Minibinder substitutions against a dihydroneopterin triphosphate diphosphatase

The binder covers an exposed strand of the target, the helix that follows it and several nearby loops, a surface mixing charged and hydrophobic side chains. The target is dihydroneopterin triphosphate diphosphatase from Acidobacteriota, possibly just one domain of it. All structures and binding effects here are computed rather than measured, and may be mistaken.

Target: MEYKQPLSIQVVIFADTSEGRHYLLLSRVAGHGGFWQSVTGSLEVGETHTQAAVREVREETGINSAEDELIELGVINNFEIAPQWRGKYAPGVERNEEVCFALKVDRCEVLIDTREHDAYVWAPYDRSIEMLYWDSSKRAFAAARLLAE

Starting binder: GLSRAILRKLERVVNSFLRWFFKGGKKEAREEGHFPKDGVRLRIVADERKVKVTVTQGSEKQEVEMSSEELAKRKKPVSLFENFPVE

The 87-residue binder lays its first strand beside target residues D118 to A123, while its first helix reaches across to target D126, R127 and E130. Each mutant is built on the running best and compared with it.

Mutant 1. R30→V replaces a first-strand arginine that lies against target E19 and forms a salt bridge with it; K76→N alters a loop residue with no stable target contact. Predicted affinity is higher, and both substitutions are kept. V30 still touches E19 and gains a backbone hydrogen bond to target H22, while binder R43 takes over the salt bridge. Valine suits strands and may seat this one better, though a contribution from N76, still without contact, cannot be excluded.

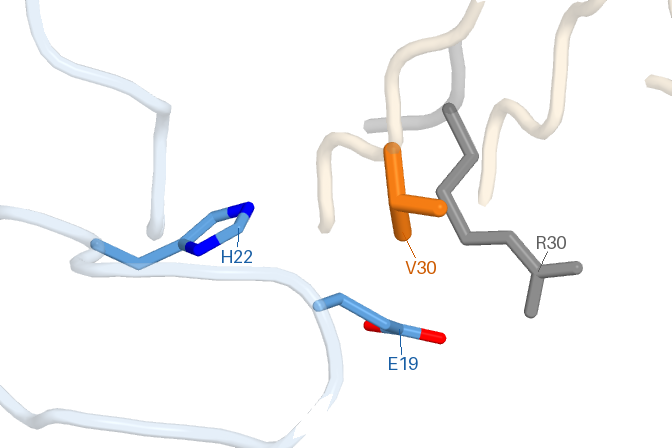
R30→V near target E19 and H22, with the old side chain gray, the new one orange and target residues blue. The close-ups each come from a single predicted structure, whose polar contacts are dashed; the description keeps to bonds found in a majority of the models.

Mutant 2. V13→L lengthens a helix residue that grazes target W36 and R127. E32→Q neutralizes a strand residue with a salt bridge to target R107 and a backbone hydrogen bond to W122. The pair raises predicted affinity and becomes the running best. L13 reaches target V121, and Q32 retains only the backbone bond. The added hydrophobic contact plausibly outweighs the lost charge pair.

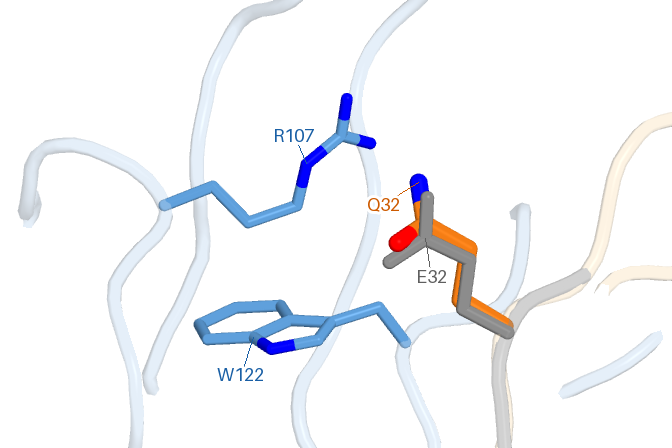
E32→Q beside target R107 and W122.

Mutant 3. K9→E reverses the charge of a helix residue paired with target D118, and F17→L shrinks one that brushes target R127. Predicted affinity is far lower. The binder sits differently, with neither new residue in lasting contact. Repulsion from D118 is a likely cause.

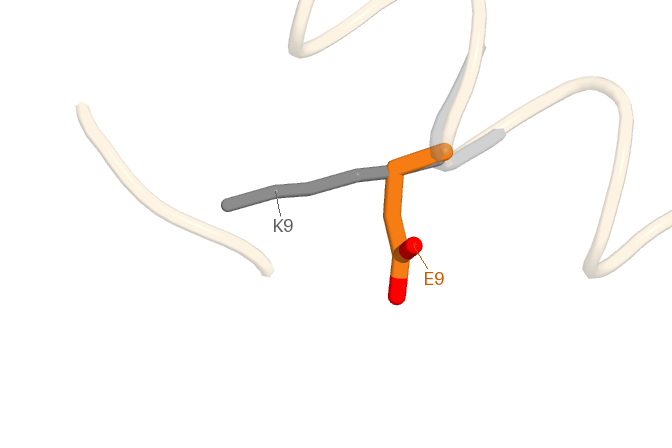
K9→E, with the old binder overlaid on the new pose and no target residue near enough to draw.

Mutant 4. K9→Y and R43→F put aromatic rings in place of the binder's partners for target D118 and E19; R43, on the second strand, also lies near the like-charged target R107. Predicted affinity drops. Y9 hydrogen-bonds to target S27 and rests on W36, but F43 finds no partner and binder L13 leaves target V121. The new contacts apparently cannot repay the lost salt bridges and packing.

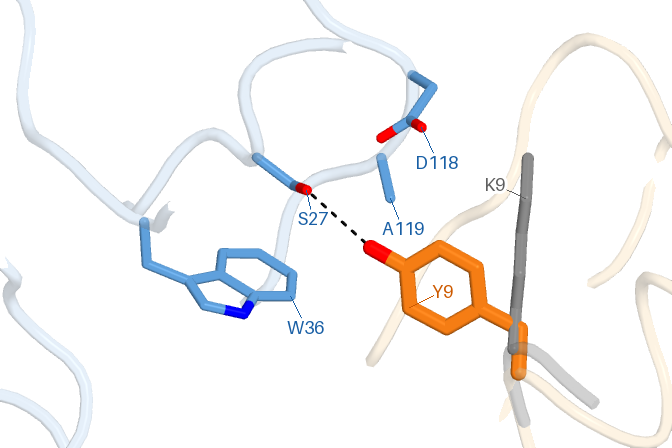
K9→Y among target S27, W36, D118 and A119.

Mutant 5. L13→F enlarges the residue on target V121, and F17→M replaces the ring skimming target R127. The result is much lower predicted affinity. F13 touches both target W36 and V121, and M17 remains marginal, so the contacts do not explain the loss.

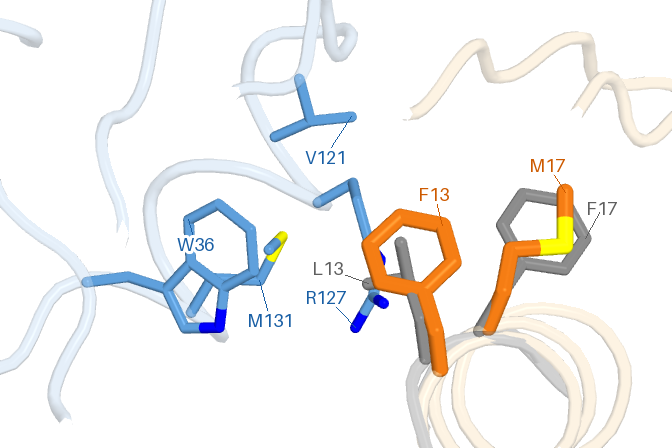
L13→F and F17→M with target W36, V121, R127 and M131.

Mutant 6. V30→I adds a carbon beside target E19 and H22, while R43→Y replaces the arginine bridging to E19. Predicted affinity falls steeply. I30 moves to target A123 and P124, Y43 settles on target Y120, and binder L13 and E31 lose packing. Giving up the hold on E19 and H22 may shift the strand.

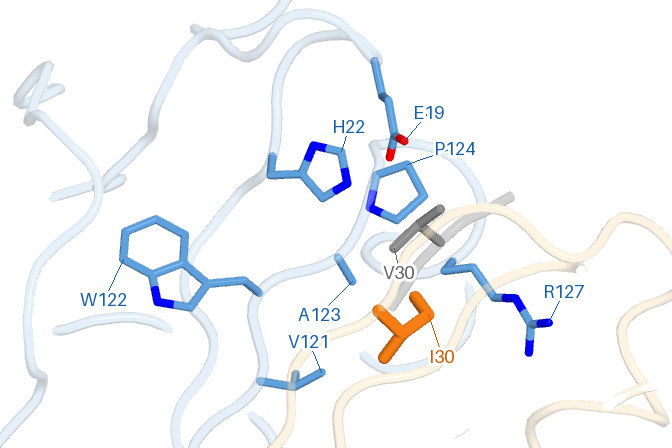
V30→I with target E19, H22, A123 and P124 among the surrounding residues.

Mutant 7. E31→Y replaces a strand glutamate that rests against target A123 and R127 and pairs with the latter's charge. F35→L changes the ring on target A119. Predicted affinity is much lower, and the model cannot place the binder reliably. Losing the charge pair or the ring could be responsible.

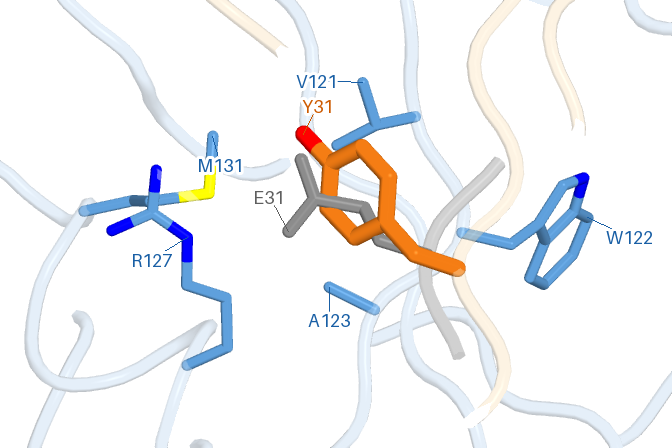
E31→Y near target V121, A123, R127 and M131.

Mutant 8. F17→Y and K37→R are conservative substitutions at helix and loop positions that only graze target R127 and T114, respectively. Predicted affinity is essentially unchanged, so the running best stands. R37 hydrogen-bonds to the T114 backbone, and Y17 stays peripheral. An exposed hydrogen bond competes with water and may add little.

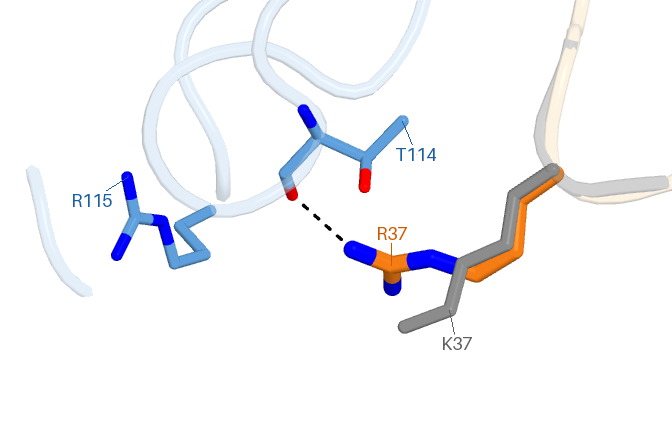
K37→R beside target T114 and R115.

Mutant 9. W20→D removes the helix tryptophan lying across target D126, R127 and E130, and R43→N removes the charge facing target E19. Predicted affinity is sharply lower. D20 pairs with R127 but sits near the negative E130, and N43 has no persistent contact. A small acid probably cannot replace the ring's broad packing, and the lost E19 bridge may compound this.

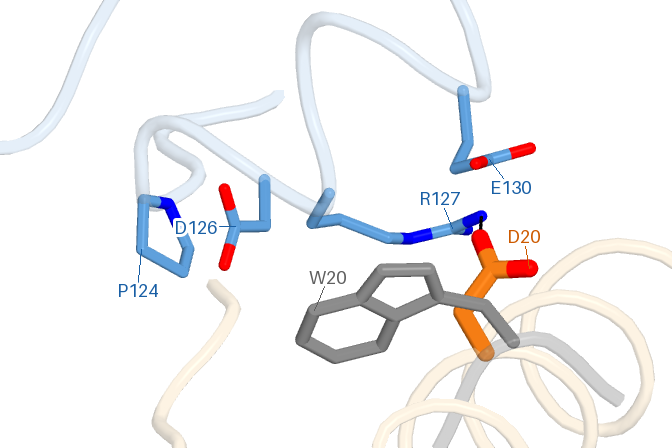
W20→D with target P124, D126, R127 and E130.

Mutant 10. F17→A trims the ring near target R127, and V30→A trims the valine at target E19 and H22. These truncations lower predicted affinity greatly. A30 keeps the H22 hydrogen bond but loses E19, and binder P36 leaves target Y120. A17 remains marginal; the ring it replaces may have supported the binder's own fold.

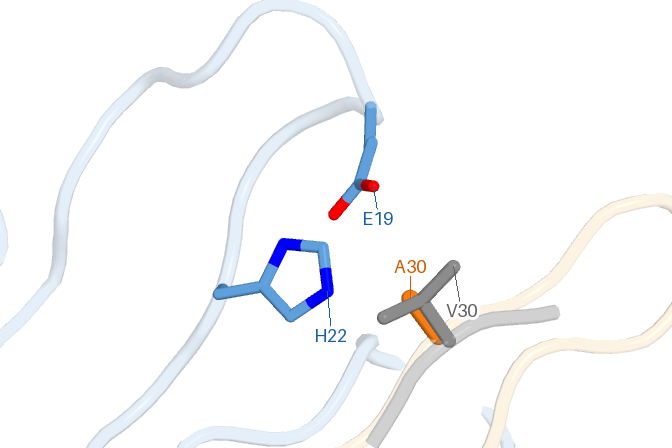
V30→A beside target E19 and H22.

Mutant 11. S16→Q lengthens a helix serine hydrogen-bonded to target R127, and R43→H replaces the partner of target E19. Again predicted affinity is far lower. Q16 holds no contact, H43 only brushes target Y120, and binder L13 loses target V121. Serine's short reach may suit the close approach to R127, though the missing salt bridge could also matter.

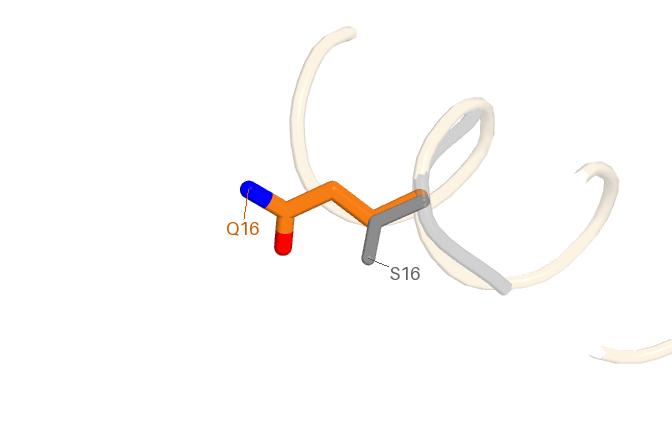
S16→Q, with the old binder superimposed on the new pose and no target residue within drawing range.

Mutant 12. E31→H removes the acid facing target R127, and Q32→M changes the residue whose backbone bonds to target W122. A large fall in predicted affinity follows. H31 lies against target V121, R127 and M131, displacing or at least accompanying the loss of binder L13 from V121. M32 keeps the backbone bond and touches target R107. The extra packing seems a poor exchange for the salt bridge.

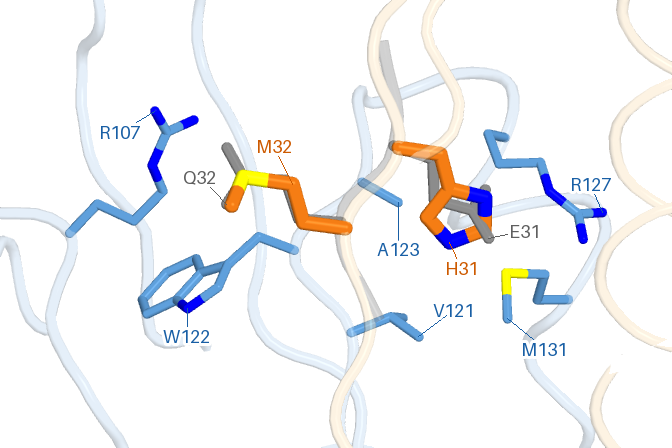
E31→H and Q32→M with target R107, V121, W122, R127 and M131.

Mutant 13. K9→I removes the charge paired with target D118, and F35→D puts an acid in place of the ring on target A119. Predicted affinity is much lower. I9 hardly reaches the target, D35 loses contact, and packing loosens elsewhere. Binder R12 picks up D118, which suggests that losing the ring may be the greater cost.

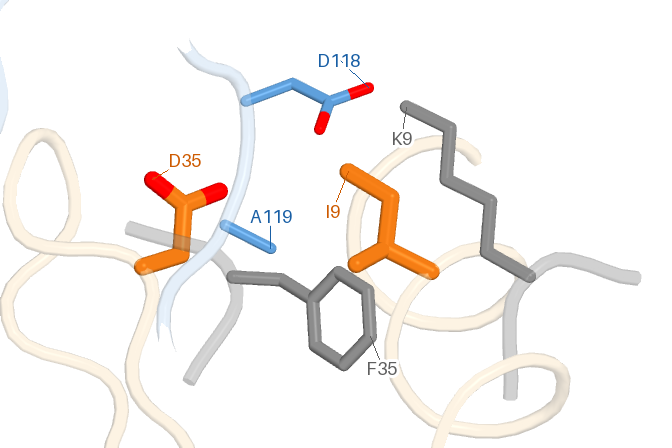
F35→D and K9→I near target D118 and A119.

Mutant 14. L13→I moves the branch point of the side chain on target V121, and R43→K shortens the positive residue at target E19. Predicted affinity is lower. I13 turns to target W36 and gains a backbone hydrogen bond to R127, while K43 loses E19. Shape and reach appear to matter even when the chemistry is preserved.

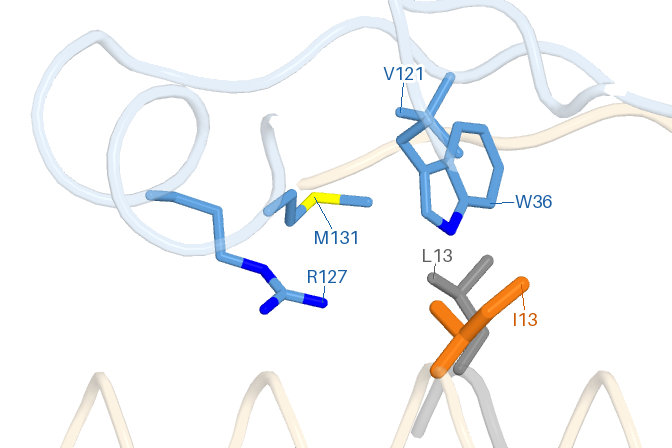
L13→I among target W36, V121, R127 and M131.

Mutant 15. S16→D and E31→K alter the charge at two residues that engage target R127, through hydrogen bonding and a salt bridge respectively. Predicted affinity plunges, and no trustworthy binding arrangement emerges. K31 would face a like charge, which the new acid at 16 apparently cannot offset.

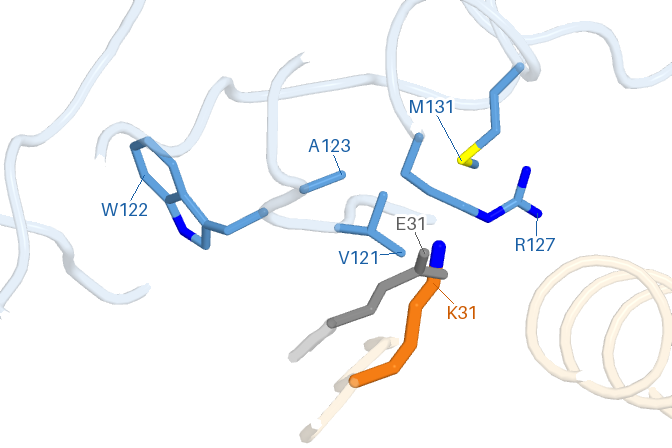
E31→K near target V121, A123, R127 and M131.

Mutant 16. Q32→E restores the original acid at the position backbone-bonded to target W122, and F35→Y adds a hydroxyl to the ring on target A119. Predicted affinity is higher, making this the running best. E32 regains its salt bridge to target R107, and Y35 stays on A119. The charge pair is the likelier contributor, which would also point to L13 as the source of the gain in mutant 2.

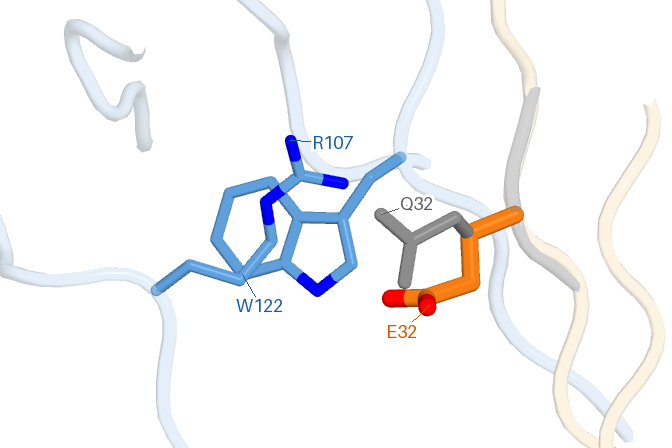
Q32→E beside target R107 and W122.

Mutant 17. E31→Y again replaces the partner of target R127, now alongside G33→I at a strand glycine that skims target Y120 and V121. Predicted affinity is far lower. Both new residues touch V121, and Y31 also contacts target M131 and hydrogen-bonds to R127. However, binder V30, E32 and R43 lose their bonds to target H22, W122 and E19. The added bulk may pry the paired strands apart.

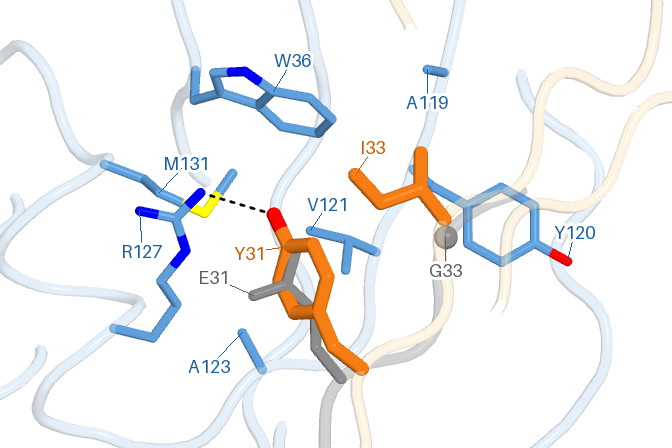
E31→Y and G33→I with target Y120, V121, R127 and M131 among their neighbors.

Mutant 16 is the best design overall. It carries V13→L, R30→V, F35→Y and K76→N, with a confidently modelled interface and much higher predicted affinity than the start.

Final binder: GLSRAILRKLERLVNSFLRWFFKGGKKEAVEEGHYPKDGVRLRIVADERKVKVTVTQGSEKQEVEMSSEELAKRKNPVSLFENFPVE

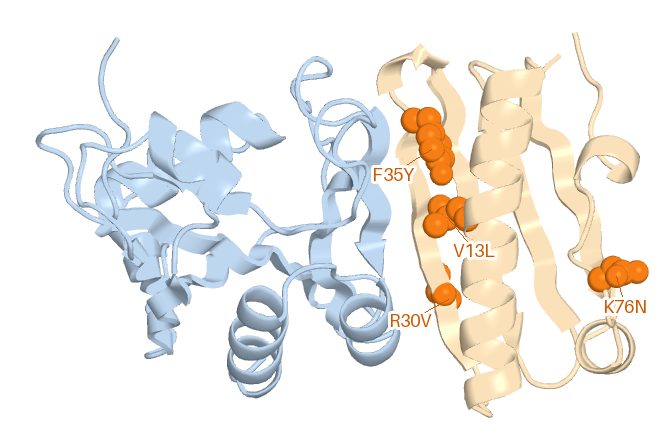
The final complex, with the target pale blue, the binder pale orange and side chains that differ from the start as orange spheres.

Since substitutions came in pairs, preferences at single positions remain inferences. The predictions favor a binder strand whose backbone at 32 and 34 pairs with target W122 and Y120, with valine at 30, glycine at 33 and an aromatic ring at 35 over target A119. On the binder's helix, they favor leucine at 13 for target V121, serine at 16 for target R127, and tryptophan at 20 across target D126, R127 and E130.

Complementary charges complete the modelled interface: binder E31 and E32 meet target R127 and R107, while binder K9, K26 and R43 meet target D118, D126 and E19. Every mutant that replaces K9, E31 or R43 has lower predicted affinity. The predictions argue against reversing those charges, trading them for extra packing, or crowding the paired strands.